# Reshaping a minibinder against a type I restriction enzyme domain

Our target was a type I restriction enzyme R protein N-terminal domain-containing protein from Gammaproteobacteria.

Target sequence: MKELLNALDEIIVPRFKQRSAILEEPKNAAYPSTKIRKVGKALFCQFDTDELDIFPYFNQTVPFLNSMCDYTIFYPYENTMFVFLCELKTEKVNNSSKQLESAKLFAEFLINMAEKHLNFKKFMIEYRALIFSTSDKRRFSTNVKKDAYSQYQASQLKYKHLKAGRNCYLDHHCY

Starting minibinder: RLSPSDITFDPGDVDGDKAARQAKRYLEAADSDELIYRLAEAMLEQGVDTDKLSDADEDRLADVYHRYRRQ

This is the structural model for those sequences.
């Protein structure tokens, strides 16, 4: 399992990675930071930067092709690589299975490239969306015990809504 | 000999280098997977980051914690 995490760390350039386990919105200082708590090594990535088209190959007039989630966390847990696709939302912003699906496809691409060129055995890979928001009116999943994931009908991607600004205990979401 | 009740961190110092050194000492003294699991639990509950440990020590904690957390 660590072989895949190390391979991903090797193929991804440093500017898209962070050492901090803190999820924050750098363009909105009022947005509360979320601390990721975990026992074990994770790779934290920020692919969605304001100053760079991630895919310069795509025609920008086609919607959603350059959409990314705010953070991607690669976390080995037992025999599974969990890929957490993380969005930081305000109360007014609500969806986008299309953005999360693009982020999932990119994560799949990275994993397939790592497997192809760094020669390791495939692992079980599970994708989960964690949607952090500041809304007081939204029902949030807790970090204390397993709540069932919801599932987008079209994409089948499993997701949860979490309260921004609280500690997120990542091990509790590895199911 | 380390027991589960010996695993404590100073609440005023959980984010500092002292807590990381103390976690390393507990991990070195642990003679069972149960003690390693209890160390990982204590670190999470008290806010001591496992990131401050070496990669090898963090891997050892994670391997035990993930196997036994399901109990």

Every structure and outcome here was a computed prediction, and none was tested by experiment.

## Trial 1: D51A and R69H

We began with D51A and R69H. The binder's loop residue Asp51 only grazed target Lys38. Arg69, on the binder's third helix, hydrogen-bonded to target Tyr77 and the backbone of Asp171, and lay against Asp171 and His172.

Versus the reference, meaning the best design so far and at this point the starting one, the pair was predicted to bind worse and was dropped. No reliable bound arrangement emerged. Histidine may have been too short to replace arginine, but we could not separate the two mutations.

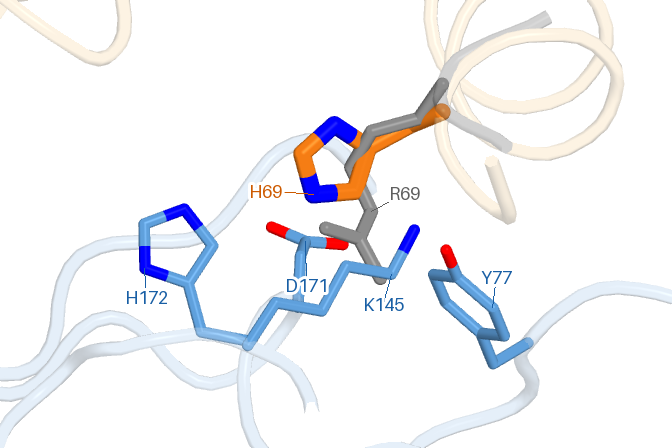
R69H beside target Tyr77, Lys145, Asp171 and His172, with the old side chain gray, the new one orange and target residues blue. Dashes in these pictures mark polar contacts in a single prediction; the text goes by what most predictions agree on, which may be fewer bonds.

## Trial 2: D55V and R69K

Next came D55V and R69K, both on the third helix. Binder Asp55 formed a salt bridge with target Lys41, and Arg69 met target Tyr77, Asp171 and His172.

Predicted binding went down sharply, and the reference stayed. The variant could not be placed with confidence. Lysine kept the charge but lacked arginine's flat, hydrogen-bonding tip, while valine removed a charge and generally suits helices poorly. Either could have mattered.

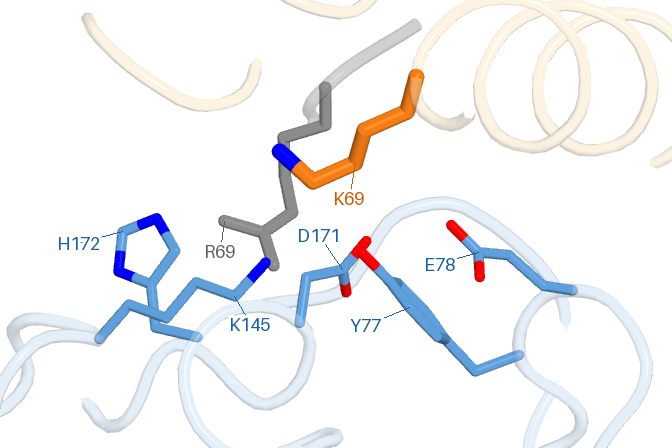
R69K with target Tyr77, Glu78, Lys145, Asp171 and His172.

## Trial 3: G47A

G47A added a methyl group in the loop after the binder's second helix, where the backbone of Gly47 hydrogen-bonded to target Arg37.

With G47A in place, the target was predicted to be engaged far worse than by the reference, and no dependable complex formed. Why would a methyl cost so much? Glycine allows backbone angles that other residues resist, and this turn probably needed them. Gly47 stayed.

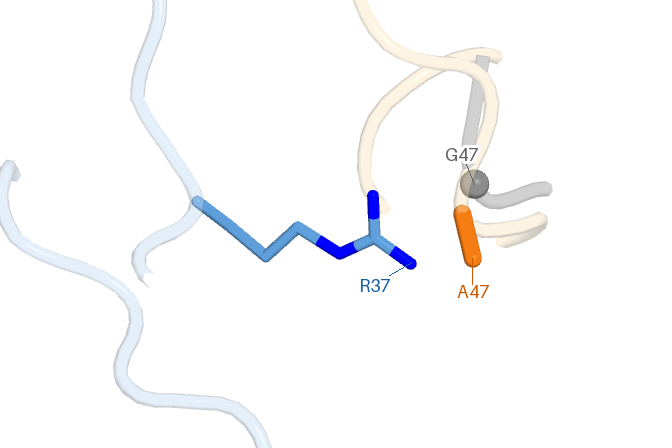
G47A next to target Arg37.

## Trial 4: D51F and E58A

Here D51F replaced the binder aspartate that brushed target Lys38. E58A replaced a third-helix glutamate that made a salt bridge with Lys38 and rested on target Gly40 and Lys41.

Under these mutations, predicted affinity fell steeply, and both were discarded. The binding arrangement was uncertain. Alanine may have left that target loop without a polar partner, or the phenylalanine may have been awkward to accommodate.

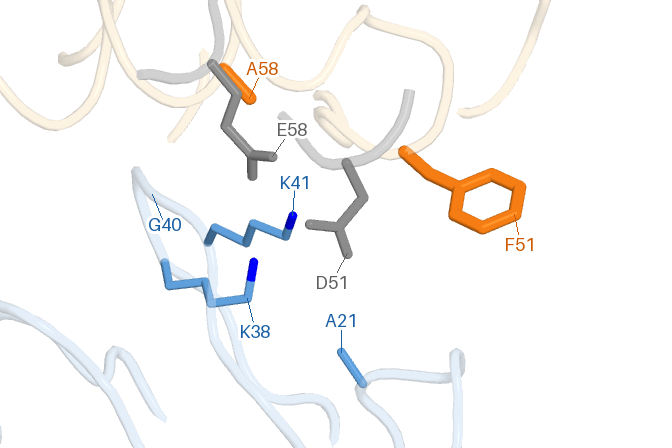
E58A and D51F laid onto the reference pose, with target Ala21, Lys38, Gly40 and Lys41.

## Trial 5: D49L, D55E and R69Y

This trial combined D49L, D55E and R69Y. The binder's loop residue Asp49 paired with target Lys35, Asp55 paired with target Lys41, and Arg69 sat against target Tyr77, Asp171 and His172.

Versus the reference, the variant was predicted to bind far worse, so none of it was kept. Without a trustworthy complex, we could only suspect the lost charge at 49, the longer acid at 55 or the rigid ring at 69.

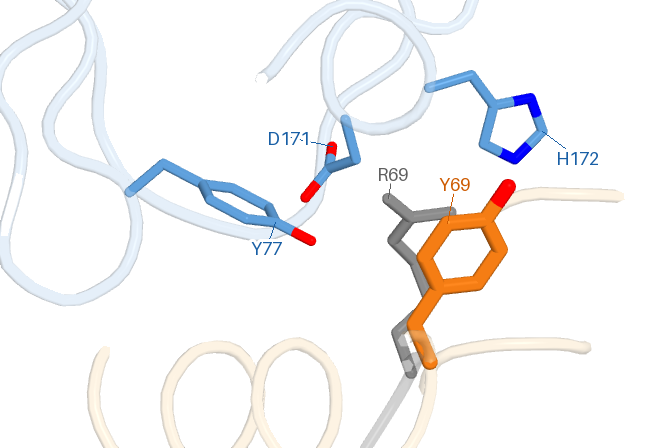
R69Y among target Tyr77, Asp171 and His172.

## Trial 6: L44F

L44F changed the binder's second helix, where Leu44 nestled against target Arg37, Lys38 and Val39.

Computed binding dropped a long way, with no convincing placement on the target, and Leu44 stayed. Both side chains are hydrophobic, so the likely problem was shape: a broad, flat ring may not have fitted where branched leucine did.

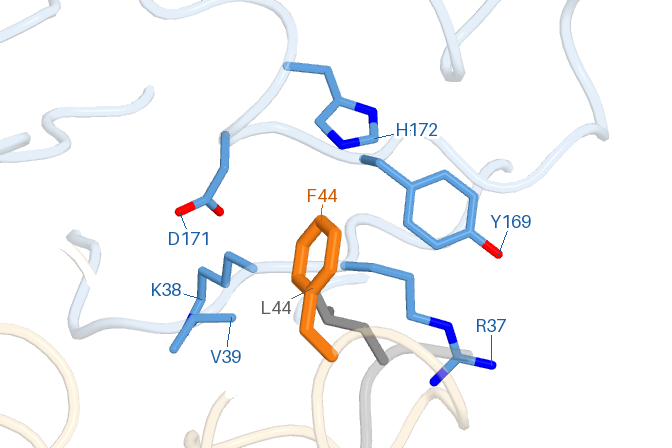
L44F with target Arg37, Lys38, Val39, Tyr169, Asp171 and His172.

## Trial 7: G47R and R70L

Now G47R came together with R70L. The backbone of binder Gly47 bonded to target Arg37, and Arg70, at the end of the third helix, made a salt bridge with target Glu78.

With this pair, the modelled target was engaged far worse, and the reference was unchanged. No credible complex appeared. Losing the glycine could have been enough, as in trial 3, though the variant also put a positive charge near target Arg37 and took away the partner of Glu78.

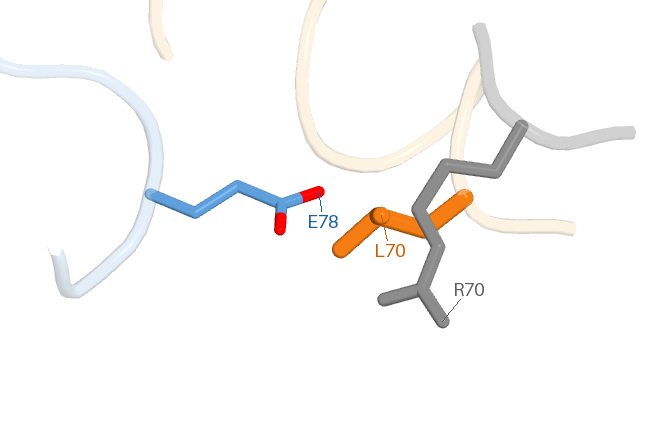
R70L laid onto the reference pose, beside target Glu78.

## Trial 8: P11E and E58Q

Then came P11E and E58Q. Pro11, in a binder loop, had no lasting contact with the target. Glu58 paired with target Lys38 and leaned on Gly40 and Lys41.

Under these mutations, predicted affinity went up, and the variant became the reference. Gln58 gave up the salt bridge but hydrogen-bonded to the backbone of target Val39 and Gly40, still resting on Gly40 and Lys41. Binder Thr50 also gained a bond to the Val39 backbone. Meanwhile, binder Asp49 lost its link to target Lys35, His66 its bond to the Val39 backbone, and Arg69 its bond to Tyr77.

An amide can donate hydrogen bonds as well as accept them, which plausibly suited this exposed backbone. Glu11 made no steady contact, but an indirect contribution remained possible.

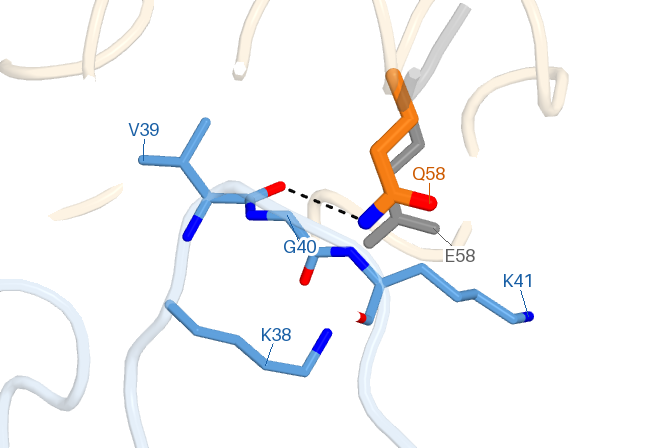
E58Q along target Lys38, Val39, Gly40 and Lys41.

## Trial 9: T50I and Y65F

T50I and Y65F each removed a hydroxyl group. The binder's loop residue Thr50 hydrogen-bonded to the backbone of target Lys38 and Val39 and touched the Val39 side chain. Tyr65, on the third helix, lay against target Val39 and Asp171.

Versus the reference, this pair was expected to bind far worse and was set aside. Its position on the target was unresolved. The threonine hydroxyl may have anchored the target loop, although the tyrosine change could also have hurt.

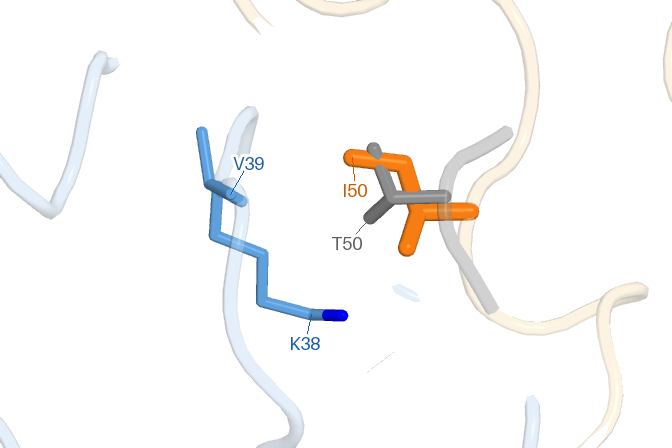
T50I beside target Lys38 and Val39.

## Trial 10: Q58L, L61E and R70K

Q58L, L61E and R70K all fell on the third helix. Binder Gln58 bonded to the backbone of target Val39 and Gly40, Leu61 touched Val39, and Arg70 now rested against target Glu78.

Predicted binding went down heavily, no reliable complex formed, and the reference held. Leucine could not make the amide's hydrogen bonds, and glutamate brought a charge beside a hydrophobic valine. Both were plausible causes, and the lysine's share was unknown.

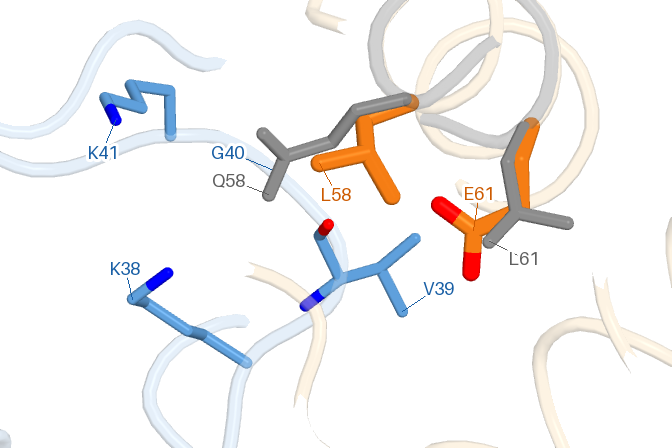
Q58L and L61E laid onto the reference pose, with target Lys38, Val39, Gly40 and Lys41.

## Trial 11: D51G and R70Y

We turned to D51G and R70Y. In the current reference, binder Asp51 formed a salt bridge with target Lys38, while Arg70 lay against target Glu78.

With these in place, predicted engagement was much poorer, and neither was retained. The complex was again ill defined. Each mutation removed a charge complementary to its target neighbor, and glycine may also have loosened the loop carrying binder Thr50.

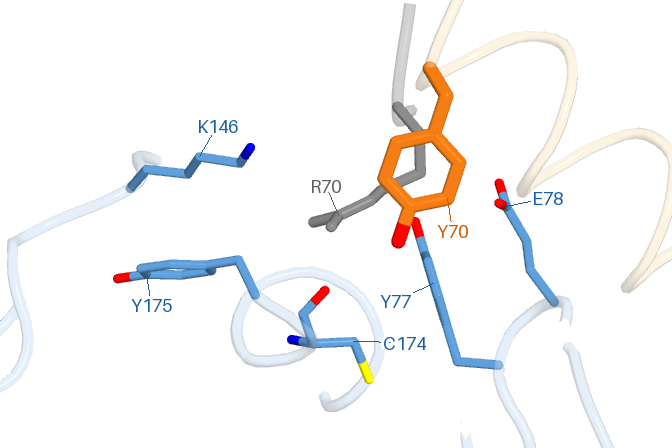
R70Y laid onto the reference pose, with target Tyr77, Glu78, Lys146, Cys174 and Tyr175.

## Trial 12: D55A

D55A shortened a residue early in the third helix. By now, binder Asp55 had no steady contact with the target.

Under D55A, predicted affinity rose, giving us a new reference. Ala55 made no steady contact either, so the interface did not explain the gain. Alanine favors helices and may have steadied this one. That would fit the earlier valine and glutamate variants, although their accompanying mutations prevented a clean comparison.

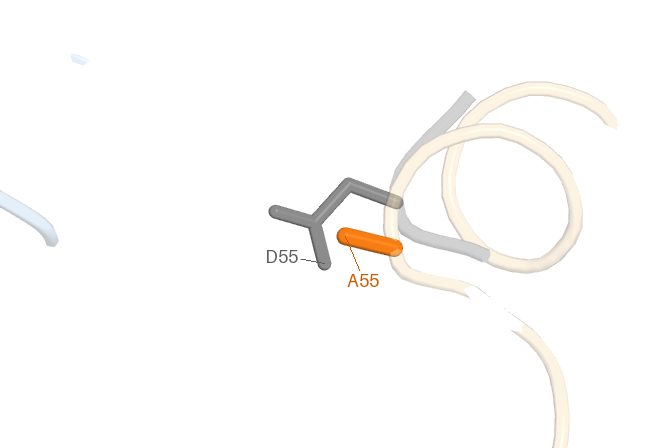
D55A, with no target residue close enough to be drawn.

## Trial 13: Q58H

Q58H replaced the binder glutamine that bonded to the backbone of target Val39 and Gly40 and lay against Gly40 and Lys41.

Versus the reference, Q58H was predicted to bind far worse, so Gln58 stayed. His58 kept the packing and the Gly40 bond but lost the bond to Val39. Binder Thr50 lost its Val39 backbone bond too, while Asp59 and Tyr65 stopped packing against target Lys2 and Asp171, respectively. New salt bridges from binder Asp15 to target Lys35 and Arg37 did not compensate. Together with trial 8, this suggested that gripping the Val39 backbone mattered more than adding charge pairs.

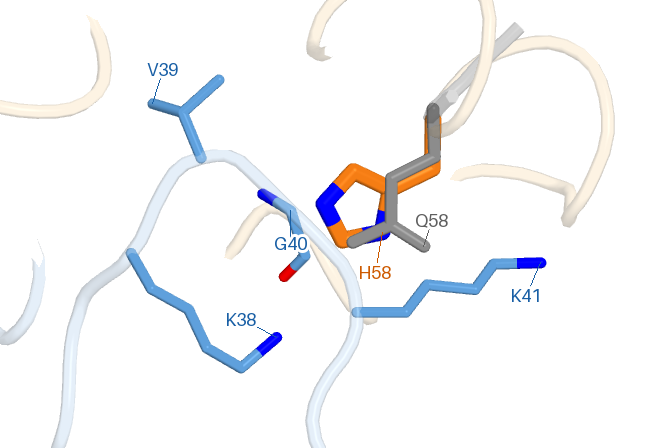
Q58H along target Lys38, Val39, Gly40 and Lys41.

## Trial 14: Q22L and H66R

Next were Q22L and H66R. Gln22, on the binder's first helix, had no persistent target contact. His66, on the third, hydrogen-bonded to target Tyr75 and Asp171 and rested on Tyr77.

Computed binding stayed about where it was, and the reference was kept. Leu22 made no steady contact. Arg66 preserved the Tyr75 and Tyr77 contacts, reached the backbone of target Pro76 and formed a salt bridge with Asp171.

Elsewhere, binder Leu44 reached target Tyr169, the Glu45 backbone bonded to target Arg37, and Asp59 traded packing on target Lys2 for a salt bridge. However, binder Ala40 and Leu61 slipped off target Val39, so gains and losses may have cancelled.

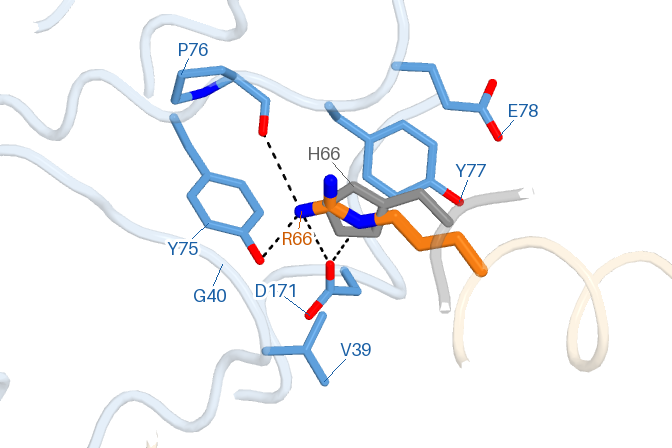
H66R with target Val39, Gly40, Tyr75, Pro76, Tyr77, Glu78 and Asp171.

## Trial 15: D59S and L61V

D59S and L61V shortened two third-helix side chains. Binder Asp59 touched target Lys2, and Leu61 touched target Val39.

With both in place, the target was predicted to be engaged far worse, and the pair was dropped. No binding arrangement could be trusted. Serine gave up the charge facing Lys2, valine had less reach than leucine, and either might have weakened the helix.

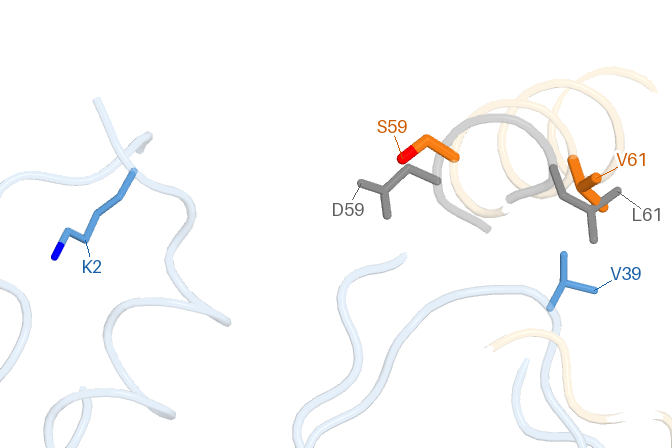
L61V and D59S with target Lys2 and Val39.

## Trial 16: Q46Y, H66R and R69M

This trial brought Q46Y, H66R and R69M. Gln46, on the binder's second helix, had no steady contact. His66 met target Tyr75, Tyr77 and Asp171, and Arg69 now sat close to the like-charged target Lys145.

Under these mutations, predicted affinity went up, and all three entered the reference. Tyr46 only skimmed target Arg37. Arg66 bonded to target Tyr75 and the Pro76 backbone, paired with Asp171, and lay against Val39 and Tyr77. Met69 settled against target Tyr77, Asp171 and His172.

Binder Tyr65 gained a hydrogen bond to target His172, Leu44 reached Tyr169, and Asp59 formed a salt bridge with Lys2. Binder Ala40 left target Val39, while Gln58 lost its Gly40 bond and its Lys41 contact.

Flexible, neutral methionine may have relieved repulsion while fitting where histidine, lysine or tyrosine might not. Still, no trial isolated any of these three mutations.

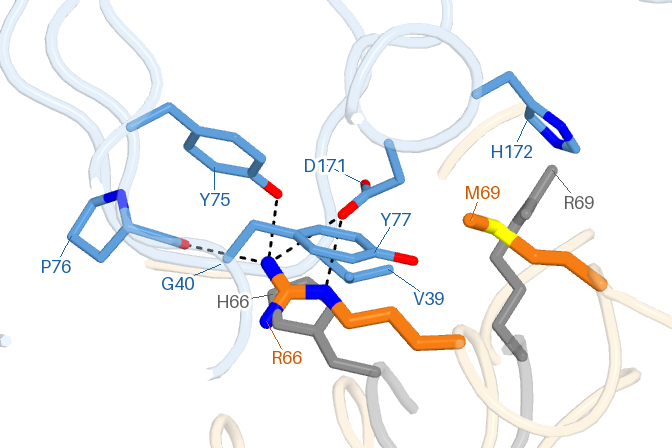
H66R and R69M with target Val39, Gly40, Tyr75, Pro76, Tyr77, Asp171 and His172.

## Trial 17: R66E

R66E reversed the charge of binder Arg66, which paired with target Asp171 and contacted Val39, Tyr75, Pro76 and Tyr77.

Versus the reference, R66E was predicted to bind far worse, with no dependable complex, and Arg66 stayed. Glutamate probably repelled target Asp171, and it could not donate hydrogen bonds as histidine and arginine did.

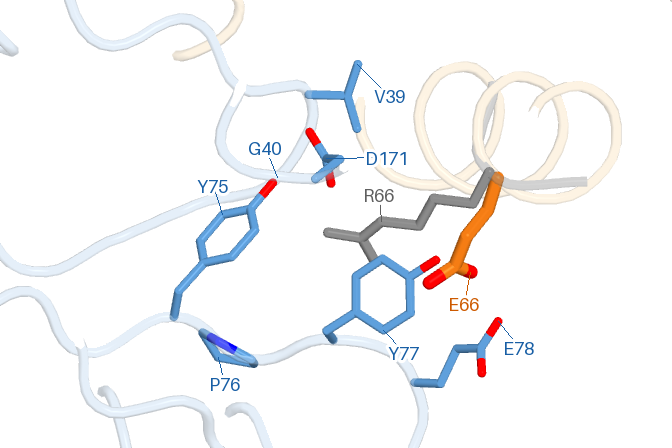
R66E laid onto the reference pose, with target Val39, Gly40, Tyr75, Pro76, Tyr77, Glu78 and Asp171.

## The resulting design

The best design came from trial 16 and carried P11E, Q46Y, D55A, E58Q, H66R and R69M. It was predicted to bind far better than the start, with a confidently modelled interface.

Final sequence: RLSPSDITFDEGDVDGDKAARQAKRYLEAADSDELIYRLAEAMLEYGVDTDKLSAADQDRLADVYRRYMRQ

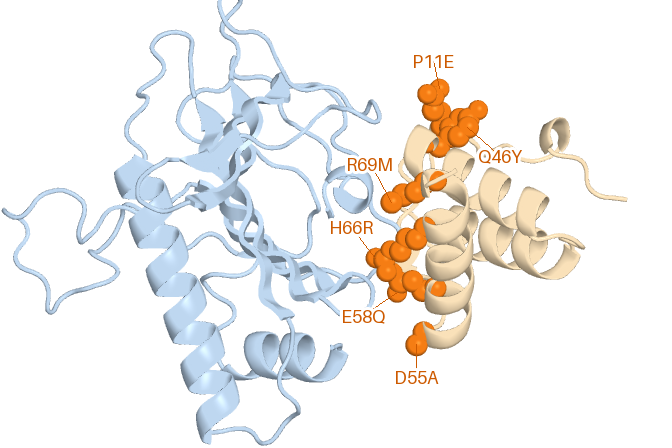
The final complex, with the target pale blue, the binder pale orange and side chains that differ from the start as orange spheres.

## What this target wants from a binder

So what did the predictions favor? First came a close grip on the target loop from Arg37 to Gly40. Binder Leu44, Ala62 and Tyr65 supplied nonpolar surface around target Val39, while a small hydroxyl at 50 and an amide at 58 offered hydrogen bonds to the loop's backbone. Glycine at 47 and alanine at 55 probably helped through the binder's own shape.

Second was the target patch of Tyr75, Tyr77, Asp171 and His172. It favored a hydrogen-bond donor at binder position 66, with arginine in the best design, alongside a flexible, neutral methionine at 69 and the tyrosine at 65. Around these, binder Asp51, Asp59 and Arg70 complemented target Lys38, Lys2 and Glu78, respectively.

The clearest things to avoid, each tested alone, were phenylalanine at 44, even a methyl side chain at 47, histidine at 58 and a negative charge at 66. Removing the hydroxyls at 50 and 65, replacing Leu61 or disturbing the surrounding charge pairs also fared poorly in the predictions, though only in combinations that left the individual causes uncertain.